User: How can a nanobody grip a surface of exposed strands and loops, where hydrophobic side chains lie among charged ones? The target is a bacterial peptidyl-prolyl cis-trans isomerase.

Target: MPCTEKTGCRWITTSSASIDPAVITTSSGLQYVDLVVGLGVPVAAGQTVSVHYVGSRQNGDVFDTSLTRGTPFEFTLGQGHVIQGFDEGVVGMRVGGRRRLNIPADMAYAPNPPGGAPGGPLVFDVQLLKFW

Starting nanobody: QVQLVESGGGLVQAGGSLRLSCAASGYTDSITHYGWFRQAPGKEREGVAAMDTEDGYTLYADSVKGRFTISRDKGKNTVYLQMDSLKPEDTATYYCAALVEVEEYTYEIHWGQGTQVTVSS

The two are predicted to dock like this:
Amino acid sequence: MPCTEKTGCRWITTSSASIDPAVITTSSGLQYVDLVVGLGVPVAAGQTVSVHYVGSRQNGDVFDTSLTRGTPFEFTLGQGHVIQGFDEGVVGMRVGGRRRLNIPADMAYAPNPPGGAPGGPLVFDVQLLKFW
Amino acid sequence: QVQLVESGGGLVQAGGSLRLSCAASGYTDSITHYGWFRQAPGKEREGVAAMDTEDGYTLYADSVKGRFTISRDKGKNTVYLQMDSLKPEDTATYYCAALVEVEEYTYEIHWGQGTQVTVSS
């Protein structure tokens, strides 16, 4: 898929090139970097979030994104409704913040997941819009 | 370039009220969110309140819910923090912040210089 400013290819590729913030590795093995920290208070597990995201394989191939749908994705943190790395990785973001998640394979989809989801480690760029 | 200037800080007795103002200038149409942070001596800066400029969604730290209110005068590009029922633990330097969209999906945070609030017991 050719990159355009609207598909978020610039968001995926150019954001990593233009910023050198510290990479954080959690005890679970999740790695992340806050590209934009955001405002207000950090979101906690148990809260419902509204996000935009771009999910890609490590080679940069986008496999899923909310940006082309134009509708934010809502889910409750810590409920196991999303892959573990995403569920853990959004905790602590602030509204308007943008975080890149480097999710190891054991926190991503199970091997050979149904429905064509990618196996292996994944990269997510996430922007937190709101939470409740 | 966005610039933010806070005002309205001062010394107040516990139980009193203050209203902080934050005047924004420059490319203010690109501001997507405003927020207030505070920092007491020897402590980390903490978020107090935030507002989405498009639909007015607001959020507050638990420690200030029901006492502080963030609001905005769109015509004057000014954001306020109304602080009621003040406590000595609210003593801090208060900073205004703006989240600015500089390109599609590319954001920056701009900070004010801060205004001191001191609450005596």

Expert: It has to cover greasy patches while satisfying nearby polar groups. The structures and outcomes here are computed predictions about the interface, not measurements. Numbering is sequential along each chain, with no antibody scheme.

User: Would A98S, L99I and E104R in CDR3 be preferred over the start?

Expert: Yes, the trio is predicted to bind better and becomes the working design. I99 keeps leucine's contacts with target L39 and G96, S98 still grazes L39, and R104 newly brushes target C3. No single substitution can take the credit.

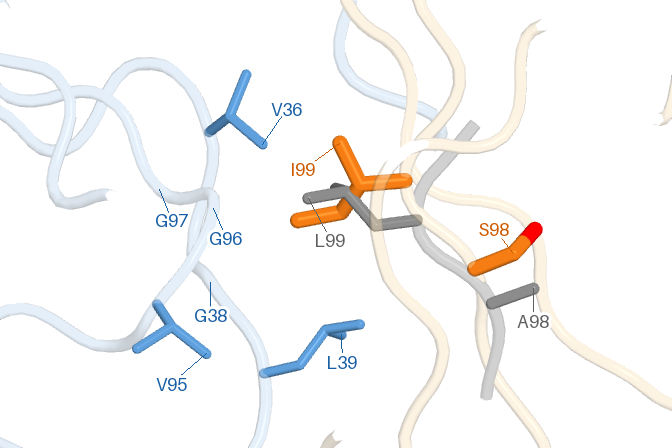
L99I and A98S near target L39 and G96, with old side chains gray, new ones orange and target residues blue. These views use one predicted model apiece and draw its polar contacts as dashes; the text counts only contacts that most of the models share.

User: Does T106M enhance affinity?

Expert: No, predicted affinity is diminished. Threonine rests against target I12, while methionine finds no lasting partner, which may explain the drop.

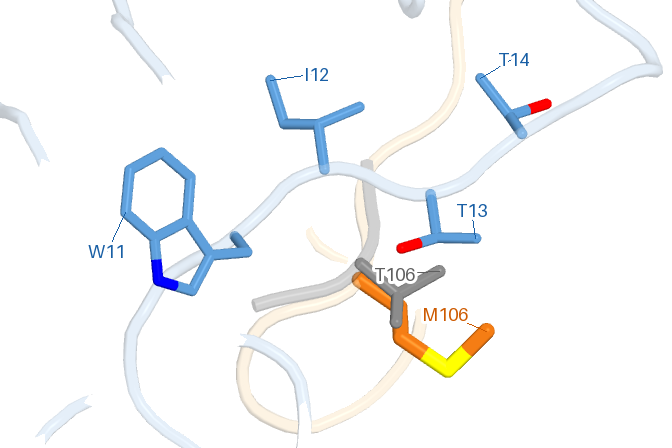
T106M beside target W11, I12 and T13.

User: Do Y57N, R104E and Y107F hold the target more firmly?

Expert: No, far less firmly in the prediction, with no reliable pose. Binder Y57, in CDR2, covered target V95, K130 and F131 and hydrogen-bonded to the F131 backbone; the other two touched only lightly. Losing that ring is a plausible cause, though not isolated.

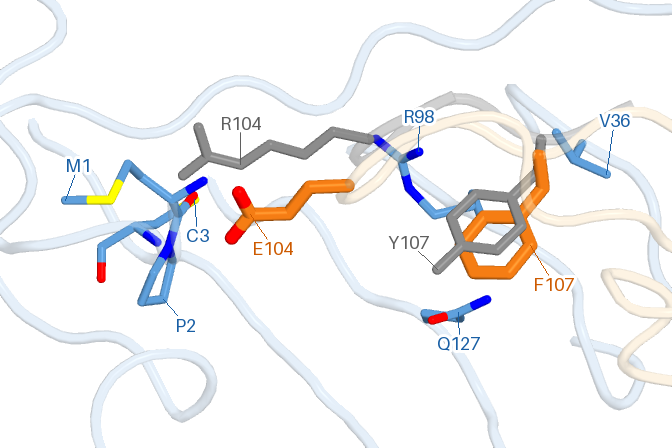
Y107F and R104E laid onto the earlier pose, near target C3, R98 and Q127.

User: Would A97I, Y105M and T106G be preferred?

Expert: No, the working design is predicted to bind far better, and the variant's placement is uncertain. Binder Y105 lay against target C3 and W11, T106 against I12, and A97 grazed L39. Any of the changes could unsettle CDR3.

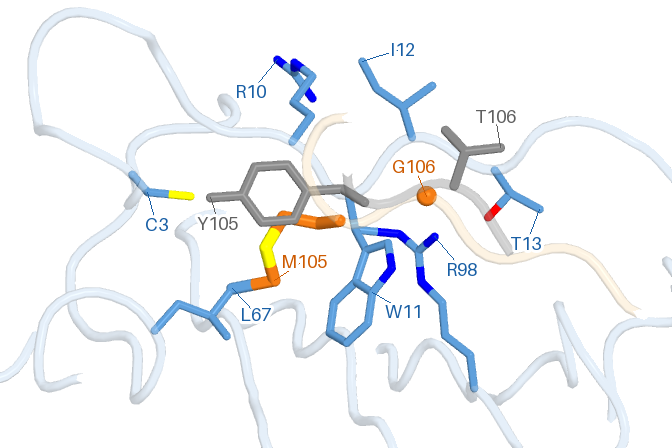
Y105M and T106G near target C3, W11 and I12.

User: Does Y105F alone improve affinity?

Expert: Yes, predicted affinity is enhanced, and F105 is carried forward. The pose shifts: the ring leaves target C3 and W11 for H52, Y53, V54, L67, R98 and D125 through Q127, keeping its backbone hydrogen bond to R98. Without a hydroxyl to satisfy, it probably buries more easily. Binder H33 also gains target L129.

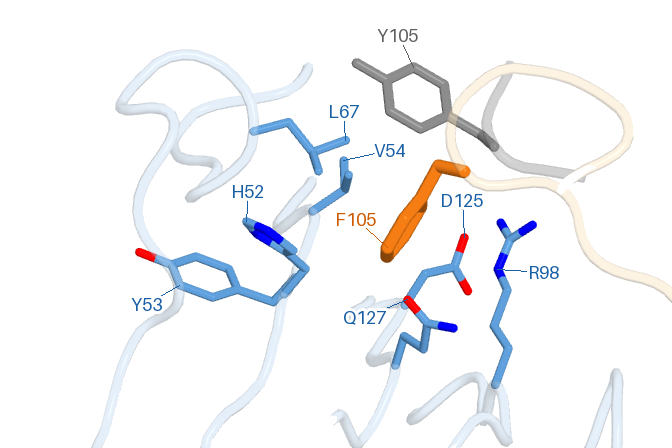
Y105F among target H52, V54 and L67, with the old binder laid onto the new pose.

User: Is the grip firmer with Y57N, F105Y and T106I?

Expert: No, it is predicted to be far weaker, and no convincing pose emerges. Binder T106 only skimmed target R98, but this set also removes the Y57 ring from target V95 and F131 and restores the hydroxyl at 105.

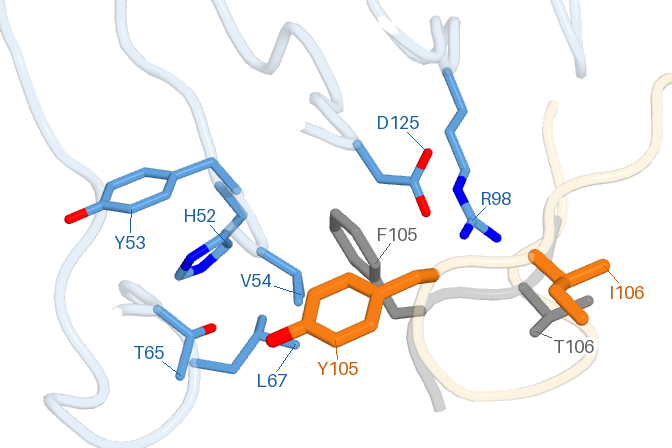
F105Y and T106I laid onto the earlier pose, near target V54, L67 and R98.

User: Would T106I by itself be preferred?

Expert: No, neither is predicted to bind better, so T106 stays. Both side chains just brush target R98. That points to the other substitutions in the previous step.

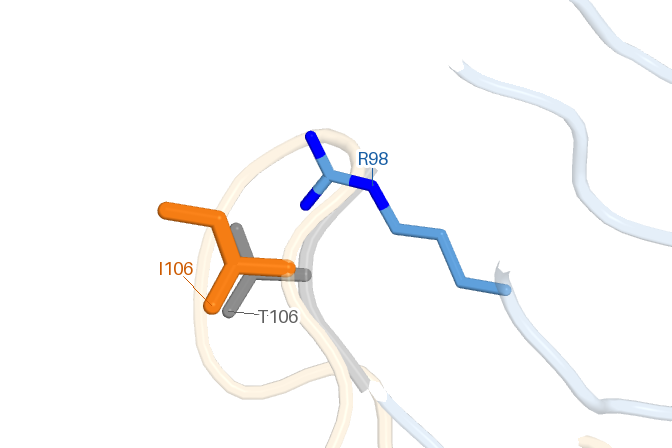
T106I beside target R98.

User: Does Y107E raise affinity?

Expert: No, computed affinity falls sharply. Tyrosine lay against target R98 and Q127, hydrogen-bonding to Q127. In a shifted pose, glutamate only skims V95, K130 and F131, and binder H33, Y57 and F105 each lose a contact. A charge apparently cannot replace the ring's flat surface, even near arginine.

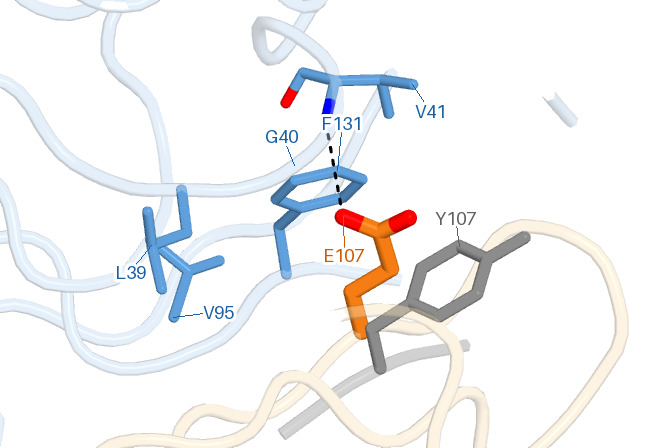
Y107E near target V95 and F131, with the old binder laid onto the new pose.

User: Does G35V, in CDR1, tighten the hold?

Expert: No, the predicted hold is far looser, with no dependable pose. Glycine sits just within reach of target L39, so valine may crowd that leucine or the nanobody's own residues.

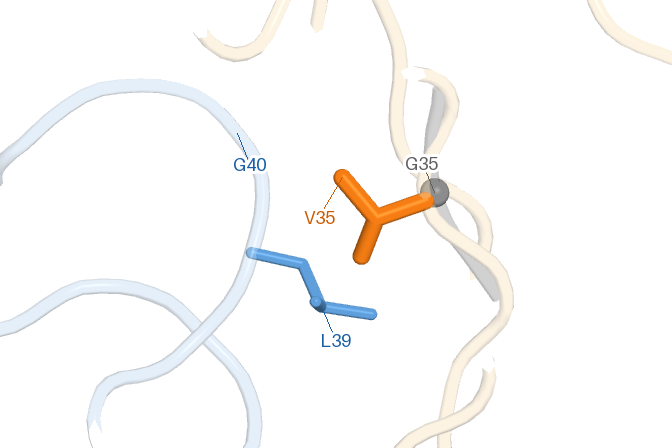
G35V laid onto the earlier pose, near target L39 and G40.

User: Would H33W, also in CDR1, be favored?

Expert: No, the working design is predicted to bind far better. Tryptophan keeps target V95 and the hydrogen bond to the L129 backbone, but trades packing against G96 and L129 for K130. Despite new contacts elsewhere in CDR3, binder F105 loses target Y53, D125 and V126, suggesting that the bulkier ring pushes it out of place.

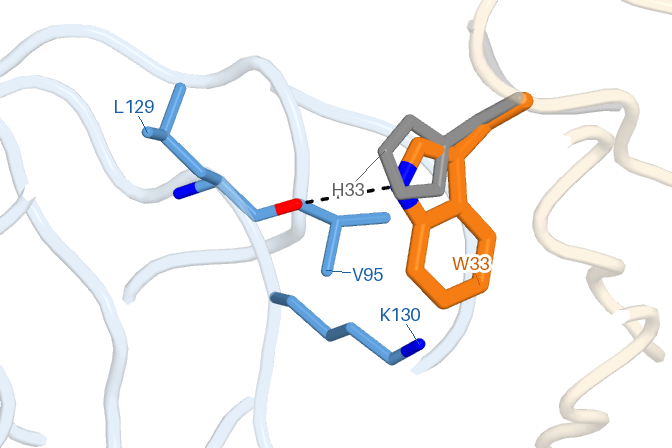
H33W near target V95, L129 and K130, with the old binder laid onto the new pose.

User: Do D55S, I99F and T106I enhance affinity?

Expert: No, predicted affinity is greatly diminished, and the pose is unresolved. Serine cannot make D55's salt bridge to target K130, and phenylalanine may be too large where I99 meets target L39 and G96. T106I was neutral alone, so suspicion falls on those two.

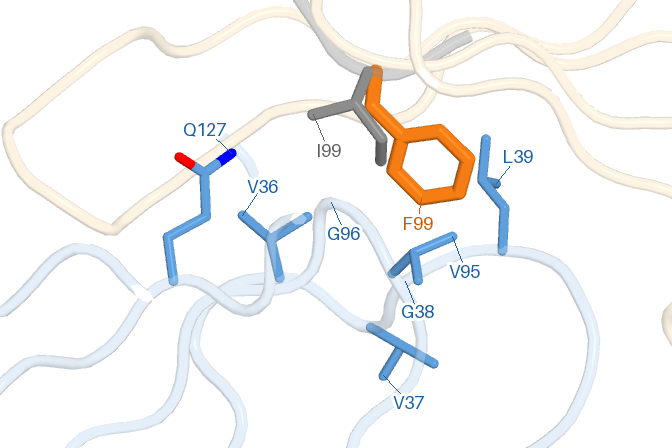
I99F laid onto the earlier pose, near target L39, V95 and G96.

User: Does Y107F alone bind the target more firmly?

Expert: Yes, more firmly by prediction, and it joins the working design. The ring stays against target R98 and Q127 while giving up the hydrogen bond to Q127. The contacts don't explain the gain, but they suggest that the ring matters more than its hydroxyl.

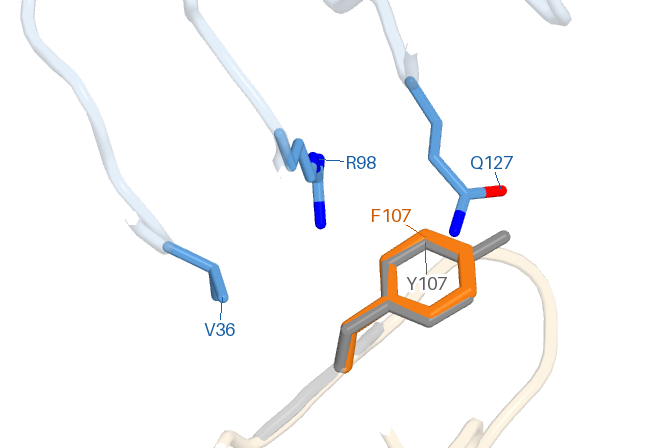
Y107F beside target V36, R98 and Q127.

User: Would I109L be preferred?

Expert: No, predicted binding is about equal, so I109 stays. Isoleucine leans on target L39, while leucine lightly touches V36, V37 and L39, perhaps an even trade.

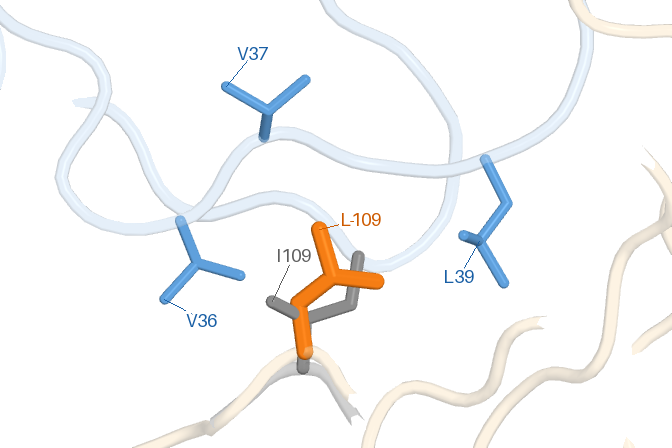
I109L beside target V36, V37 and L39.

User: Does F105P improve affinity?

Expert: No, computed affinity is much diminished, with no trustworthy pose. Proline cannot fill the ring's space by target H52, V54 and L67. It also lacks a backbone NH, which could cost the hydrogen bond to R98.

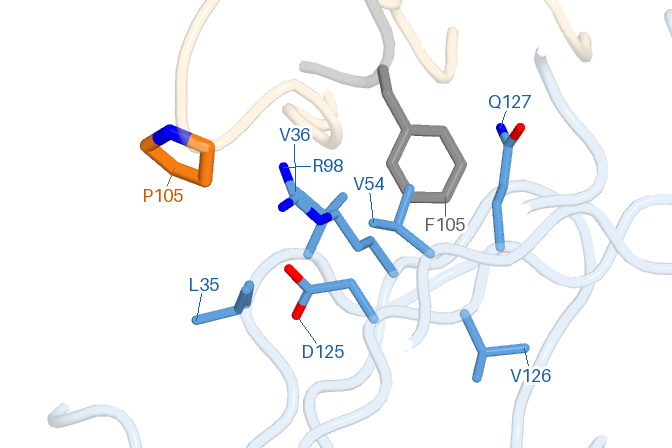
F105P laid onto the earlier pose, near target V54, R98 and Q127.

User: Do L59Y, F105R and F107W give a firmer hold?

Expert: No, a far weaker one is predicted, in a shifted pose. Binder Y59 gains a hydrogen bond to the target F131 backbone but loses G40. R105 keeps only target H52 and L67, W107 merely grazes V36 and Q127, and binder Y57 loses target V95 and K130. The blame cannot be apportioned.

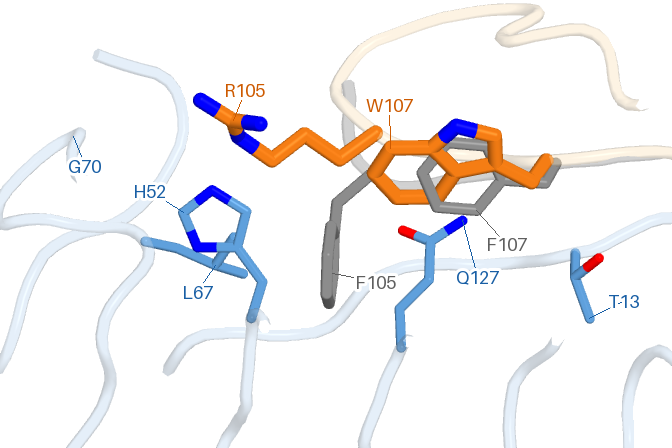
F105R and F107W near target H52, L67 and Q127, with the old binder laid onto the new pose.

User: Which design is best overall?

Expert: The one carrying A98S, L99I, E104R, Y105F and Y107F. It is predicted to bind far better than the start, with a confidently modelled interface.

Final nanobody: QVQLVESGGGLVQAGGSLRLSCAASGYTDSITHYGWFRQAPGKEREGVAAMDTEDGYTLYADSVKGRFTISRDKGKNTVYLQMDSLKPEDTATYYCASIVEVERFTFEIHWGQGTQVTVSS

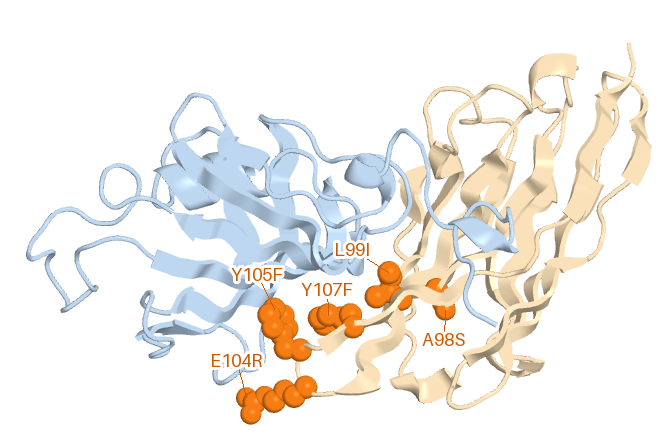
The final complex, target pale blue and binder pale orange, with side chains that differ from the start as orange spheres.

User: What does this target want from a binder?

Expert: The predictions favor phenylalanine over tyrosine at two CDR3 positions: 105, against target H52, V54 and L67, and 107, against target R98 and Q127. Target L39 is surrounded by the binder's nonpolar F37, A50, I99 and I109. Binder H33, Y57 and L59 cover target V95, with H33 and Y57 also hydrogen-bonding to the target backbone, while binder D52 and D55 pair with target K130.

The predictions disfavor extra bulk at binder positions 33 and 35, proline at 105, methionine at 106 and glutamate at 107. Replacing Y57 or D55 also looks risky, though neither was changed alone.